Designing a minibinder against a Hymenobacter SMI1/KNR4 protein

The target is a Hymenobacter protein of the SMI1/KNR4 (SUKH-1) family. The site is made mostly of loops and strands, and it mixes hydrophobic side chains with several acidic ones. All structures and binding effects described here are inferred by computation, not observed in experiments.

Target sequence: MNISLLKAAWEKAHIRAAQPASRAEIRAFERKYSVQLPKDMFDYFEQVNGMLDGEADDDLFAFYSLDQLETVADKFKDWHGVPKYSDALTTLDKPETYFVFSDFFINLEAFAIRLDDSSIFNQHVYAICGGIHQVVATSFSAFIDLYLHDSDTLII

Starting binder, a helical protein of 65 residues: MYLLEELERVIETSKSYKEFLENAKKTLEDYRPYEDFDPEEYKSIKKIIRRGRKLGAELDEEERR

Each mutant is made from, and compared with, the parent sequence, meaning the best design up to that point.

Does R53V disrupt the binder's association with the target? No, association is predicted to be greatly promoted. The starting design cannot be placed on the target with confidence, whereas the mutant docks with V53, in its third helix, against the target's L60. A small hydrophobic side chain probably suits this leucine better than a long, charged one. R53V enters the parent sequence.

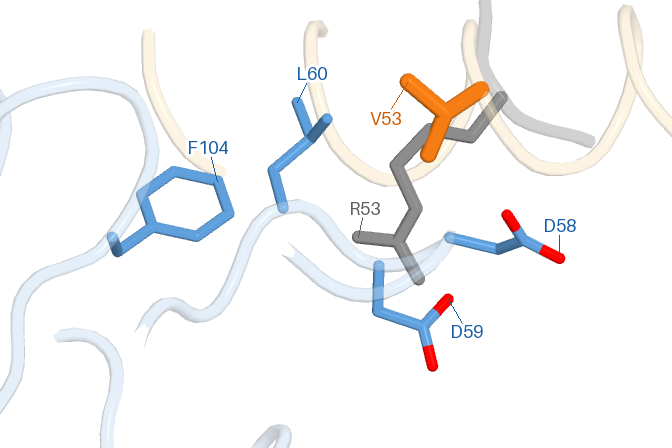
R53V near the target's D58, D59, L60 and F104, with the old side chain in gray, the new one in orange and target residues in blue. Here and below, any dashes link polar atoms that lie close in one sampled model; only those that persist from model to model count as bonds in the text.

The K43Q mutant and the parent sequence bind about equally: true or false? False; the mutant is predicted to bind far worse. The binder's K43, in helix 3, lies against the target's I156, which glutamine only grazes. Lysine's longer reach or its charge may help, but this modest change in contact hardly explains so large a drop. K43 stays.

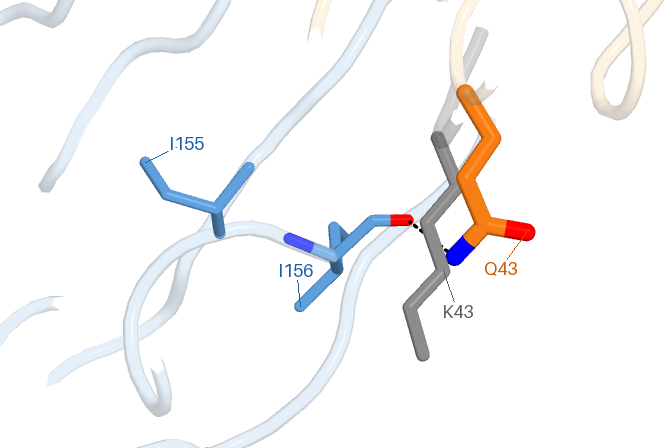
K43Q beside the target's I155 and I156.

What verdict describes the predicted binding consequence of K46A? Decline, and a steep one. From helix 3, the binder's K46 rests on the target's F104, L108, E109 and I155 and forms a salt bridge with E109. Lysine seems well matched here, offering a hydrocarbon stem to the hydrophobic residues and a positive tip to the acid. Alanine can supply neither, and the mutant has no reliable docked position. K46 is kept.

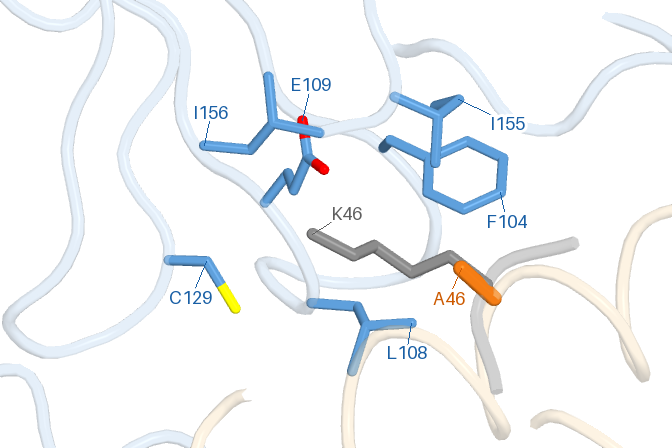
K46A with the target's F104, L108, E109, I155 and I156.

True or false: with L28Y and Y42I, the binder no longer binds as well as the parent sequence? False; it is now predicted to bind better. In helix 2, the binder's L28 touches only the target's F105. Tyrosine extends to I106 and L108 as well and hydrogen-bonds to the backbone of both. In helix 3, the binder's I42 meets the same target residues as Y42 did: V82, P83 and C129. Meanwhile the binder's K43 and R50 lose contacts with the target's I156 and S151, respectively. The tyrosine's new bonds are a plausible source of the gain, though the edits are not tested separately. Both are carried forward.

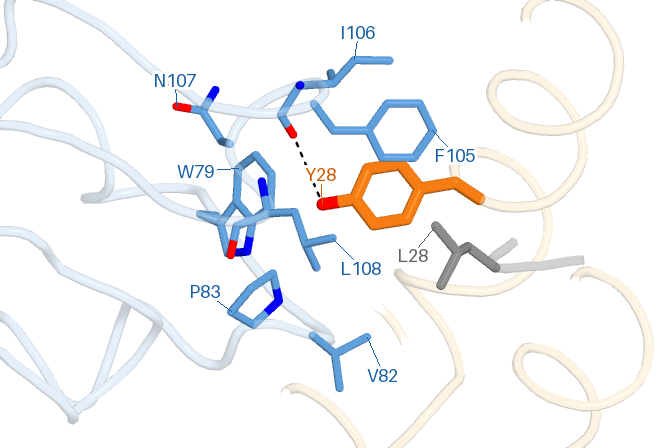
L28Y among the target's V82, F105, I106 and L108.

How does the pair K25E and R32H look for binding? Poor; predicted binding deteriorates sharply. Both positions are in helix 2. The binder's R32 leans on the target's W79 and V82 and hydrogen-bonds to the backbone of H80 and V82, while the shorter histidine keeps only the packing on V82. At binder position 25, glutamate retains the target's F105 but loses I106. The binder's Y28 also trades its hydrogen bonds to the target's I106 and L108 for one to V82. A new salt bridge from the binder's K54 to the target's D152 apparently cannot compensate, and neither edit is kept.

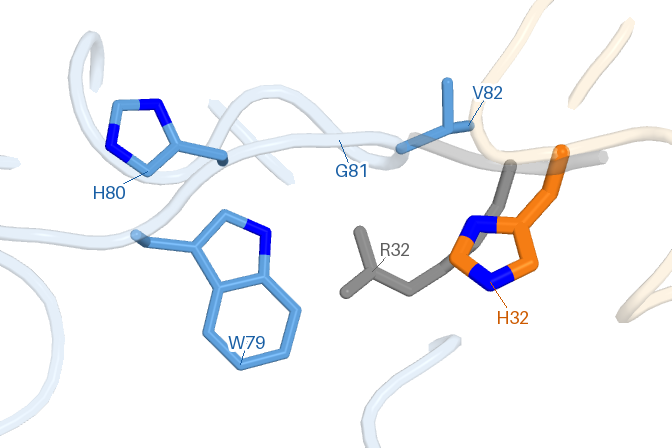
R32H beside the target's W79, H80, G81 and V82.

True or false: the I49L mutant binds less tightly than the parent sequence? True, according to the prediction. The binder's I49, in helix 3, touches both F104 and F105 of the target, but leucine reaches only F105. The binder's L21 and R50 also come away from the target's L60 and D152, respectively. The two side chains are the same size, so isoleucine's branching close to the backbone probably fits these rings better. I49 stays.

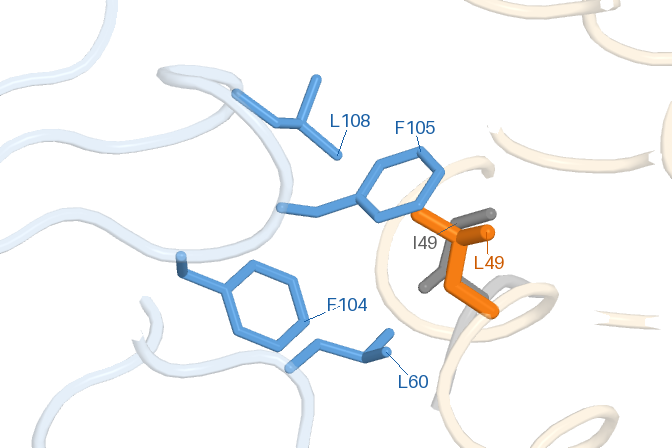
I49L near the target's L60, F104, F105 and L108.

Do E29M, R32N, E35L and I42E together disrupt association? Yes, severely, in the model. In the parent sequence, E29 contacts the target's I106, while R32, I42 and the loop residue E35 all meet the target's V82. The mutant cannot be docked convincingly. Disturbing several neighbors of V82 at once may be responsible, but no single edit can be blamed, and all are dropped.

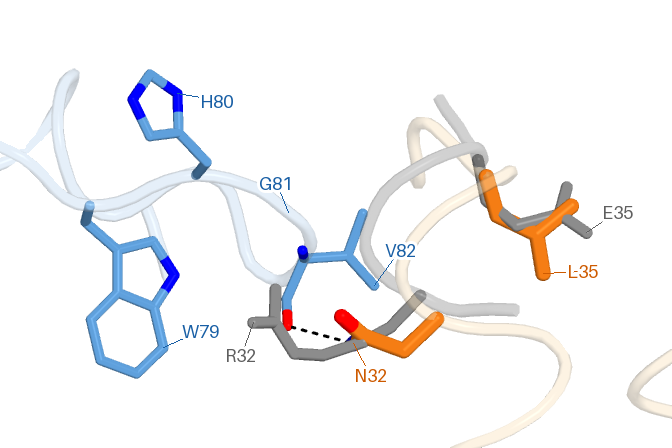
R32N and E35L with the target's W79, H80, G81 and V82.

A mutant with P33N, E35M, D36W and I42E binds about as well as the parent sequence: true or false? False; computed binding is much weaker. Binder positions 33 and 36 only brush the target before and after, and M35 loosens the contact E35 had with the target's V82. The binder's E42 gains a hydrogen bond to the backbone of the target's K84 but leaves V82, and a charge probably sits poorly on this nonpolar surface. The binder's Y17 and Y28 lose contacts too. The parent sequence stands.

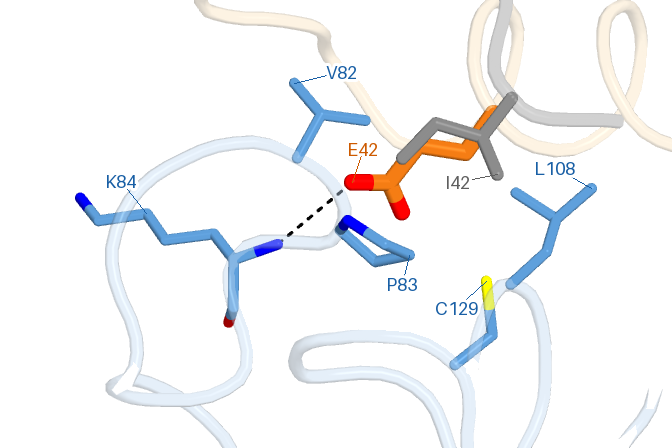
I42E near the target's V82, P83, K84 and C129.

What is Y17H expected to do to binding? Weaken. At this helix 2 position, both residues lie against the target's D58 and hydrogen-bond to its backbone, so local contacts do not explain the result. Farther away, the binder's Y28 switches its hydrogen bonding from the target's I106 and L108 to V82, and the binder's E35 leaves V82, which suggests a shift in the fit. The edit is set aside.

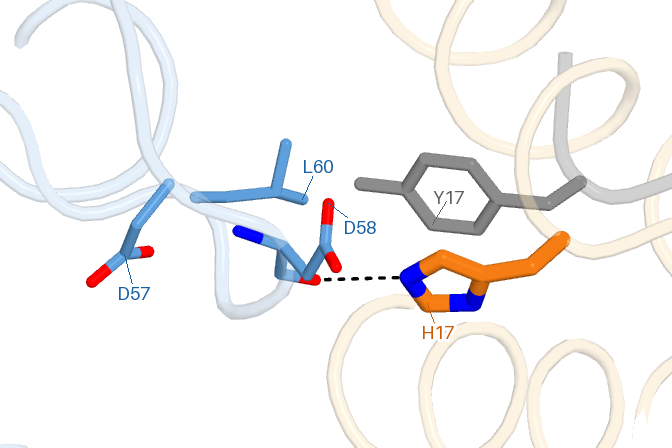
Y17H beside the target's D57, D58 and L60.

True or false: with A57K, the binder no longer binds as well as the parent sequence? False; it is predicted to bind about as well. The binder's A57, in helix 3, has no lasting contact with the target. Lysine reaches the target's D58 and forms a salt bridge with D59, but exposed charge pairs often add little because water competes for both partners. A57 remains.

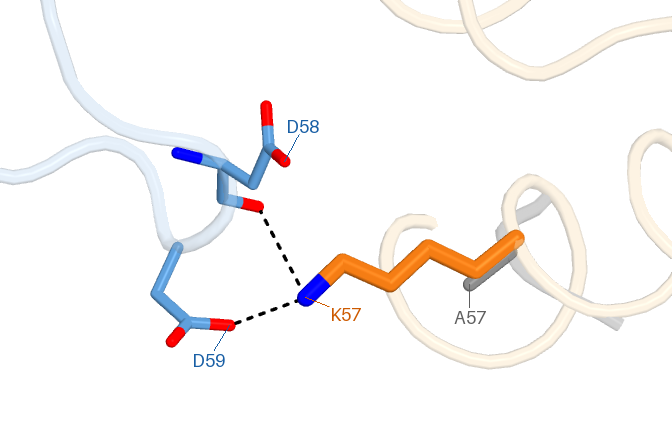
A57K next to the target's D58 and D59.

How do Y28R and E29I look for binding? Very poor; modelled binding falls a long way. The binder's Y28 and E29 both contact the target's I106, and the tyrosine also covers F105 and L108. With the edits, no dependable complex emerges. Putting a charge in place of a ring among hydrophobic residues is a likely cause, although E29I may contribute. Neither is kept.

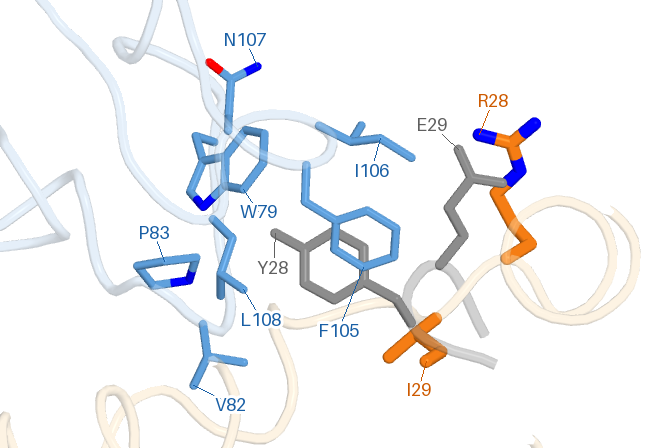
Y28R and E29I near the target's F105, I106 and L108, with the mutant laid onto the earlier design's pose.

True or false: the mutant with Y17R, Y28L, E29S and E35D binds less tightly than the parent sequence? True, and by a wide predicted margin. The binder's R17 swaps a hydrogen bond to the backbone of the target's D58 for a salt bridge with that residue. The other edits all shorten side chains: L28 reaches only the target's F105, S29 loses I106, and D35 scarcely meets V82. New hydrogen bonds from the binder's R50 do not seem to offset the thinner packing, and the edits are discarded.

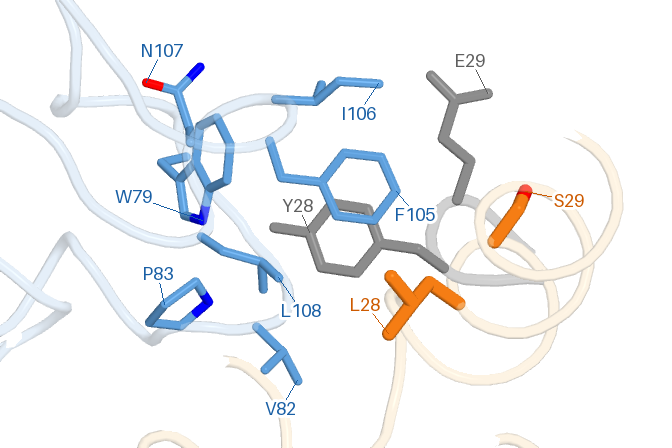
Y28L and E29S near the target's F105, I106 and L108.

Does F37L disrupt association? No, the model has it promoted. Both side chains at this binder loop position rest on the target's V82, and the binder's R50 actually loses contact with the target's D152 and I155. The smaller leucine may settle more easily, but the contacts give no clear reason for the gain. F37L joins the parent sequence.

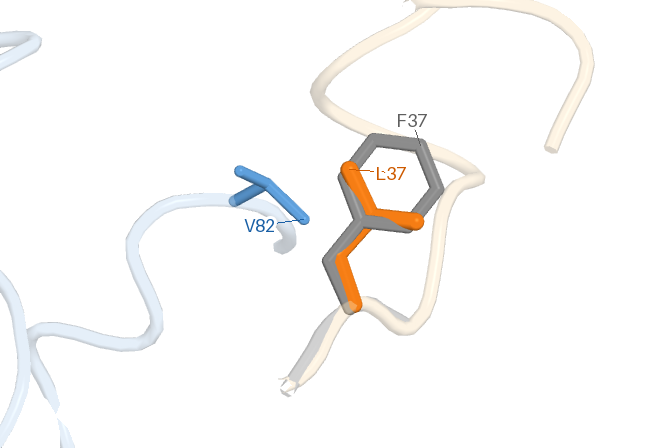
F37L beside the target's V82.

The mutant with Y28I and R32F binds about as well as the parent sequence: true or false? False; it is expected to bind far worse. The binder's I28 keeps only the target's F105, and its F32 lies on the target's V82 and L108 but gives up W79. The hydrogen bonds from both positions to the target's backbone vanish, and the binder's K25, L37 and I45 lose contacts while K43 and R50 gain some. Hydrophobic bulk alone seems a poor substitute for side chains that also hydrogen-bond. Both edits are dropped.

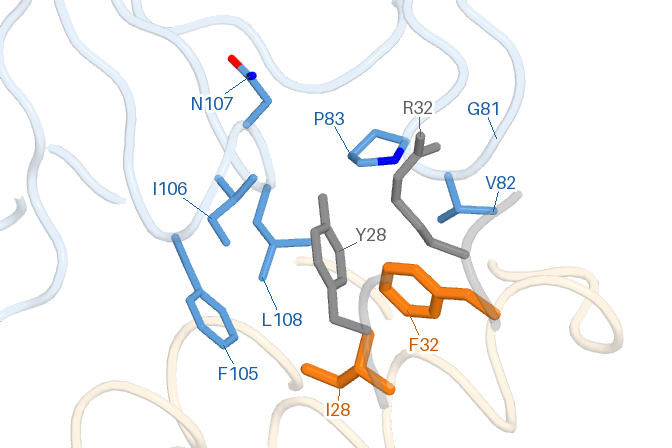
Y28I and R32F among the target's V82, F105, I106 and L108.

What verdict gives the predicted binding consequence of K25R? None. The binder's K25 touches the target's F105 and I106, whereas arginine touches only I106, and the binder's R50 regains the target's I155. These small changes may simply balance. The parent sequence is unchanged.

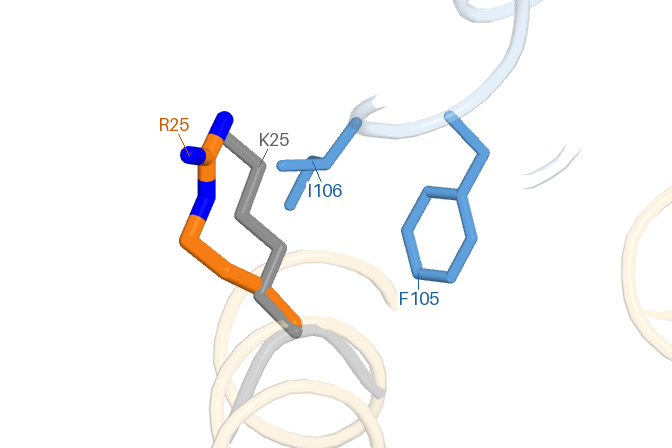
K25R beside the target's F105 and I106.

True or false: with R32M, the binder no longer binds as well as the parent sequence? True; it is computed to bind much less well. Methionine preserves the packing on the target's W79 and V82 and the backbone-to-backbone hydrogen bond with V82. It lacks arginine's other hydrogen bonds to the backbone of H80 and V82, and the binder's Y28 again turns its hydrogen bonding from the target's I106 and L108 to V82. This single edit suggests that arginine's polar tip matters, both directly and by holding the surrounding fit. R32 stays.

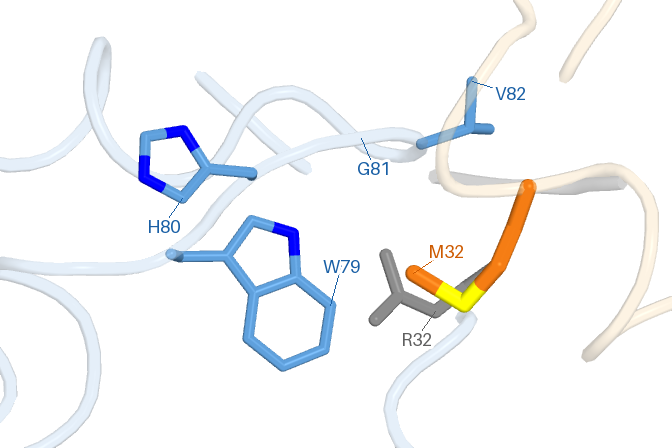
R32M with the target's W79, H80, G81 and V82.

How do Y17H, L21V, K25A and R50K look together for binding? Promising; predicted binding improves. In helix 2, the binder's H17 and V21 keep their predecessors' contacts with the target's D58 and L60, respectively. The binder's A25 only skims the target's F105 and I106, but its neighbor A24 now meets F105. In helix 3, R50 had packed on the target's F104 and formed a salt bridge with D152, whereas K50 just brushes both. Smaller side chains may let helix 2 sit closer, though no one edit can be credited. Y17H was unfavorable on its own earlier, so its effect may depend on context or be outweighed here. All four are carried forward.

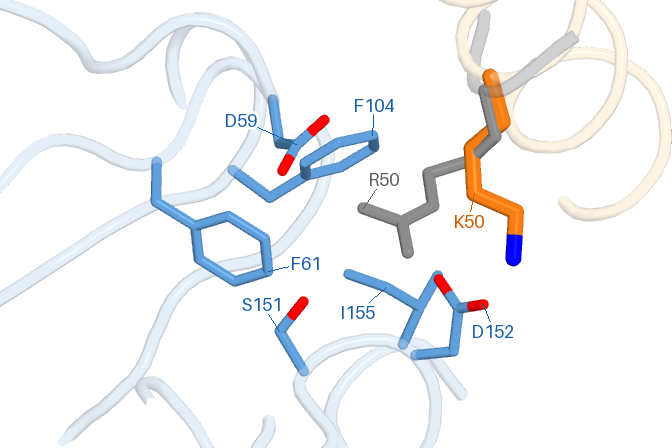
R50K near the target's F104, S151, D152 and I155.

True or false: the mutant with E29Y, R32K, E35R and K46R binds less tightly than the parent sequence? True, far less tightly by prediction. The binder's Y29 still contacts the target's I106, and its R46 keeps the salt bridge to the target's E109 while adding a hydrogen bond to the backbone of I156. However, the binder's K32 loses arginine's hydrogen bonds and hardly touches the target's W79 and V82, and its R35 largely leaves V82. The binder's Y28 loses its bonds to the target's I106 and L108 as well. Positive charge alone appears insufficient at position 32, though the edits are not separated. None is kept.

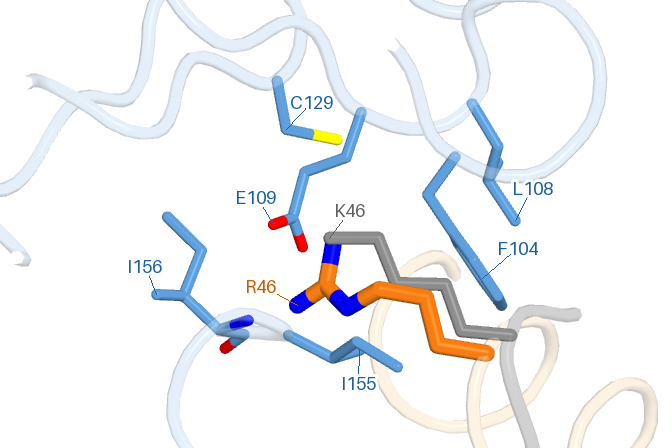
K46R with the target's F104, L108, E109, I155 and I156.

The best design overall carries Y17H, L21V, K25A, L28Y, F37L, Y42I, R50K and R53V. It is predicted to bind far better than the starting design, and its interface is modelled with confidence.

Final sequence: MYLLEELERVIETSKSHKEFVENAAKTYEDYRPYEDLDPEEIKSIKKIIKRGVKLGAELDEEERR

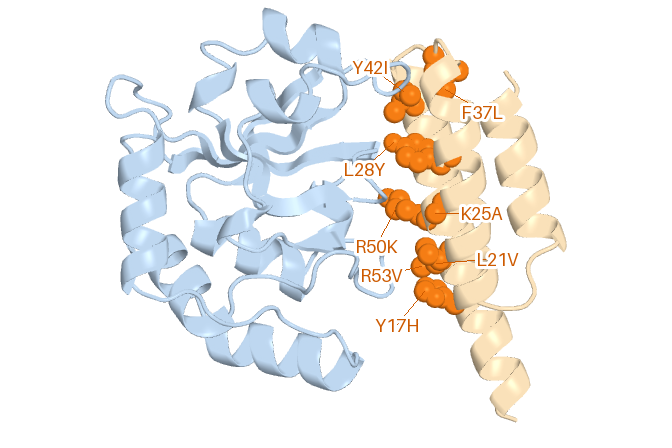
The final complex, with the target in pale blue, the binder in pale orange and side chains that differ from the start as orange spheres.

The predictions favor a binder that covers this target's hydrophobic residues with well-fitted nonpolar side chains: V21 and V53 on the target's L60, A24 on F105, I49 on F104 and F105, I45 on L108, and L37 and I42 on V82. Among these they favor side chains that both pack and make polar bonds. The binder's Y28 hydrogen-bonds to the backbone of the target's I106 and L108, its R32 grips the loop from W79 to V82, and its K46 lies across L108 and I155 while pairing with E109.

The predictions argue against removing the long basic side chain at binder position 46, replacing R32, or making the seemingly mild edits I49L and K43Q. Replacing Y28 or putting an acid at position 42 also fares poorly, although only combinations test these. Extra salt bridges at the rim bring no evident gain, and every mutant in which Y28 loses its hydrogen bonds to the target's I106 and L108 is predicted to bind worse.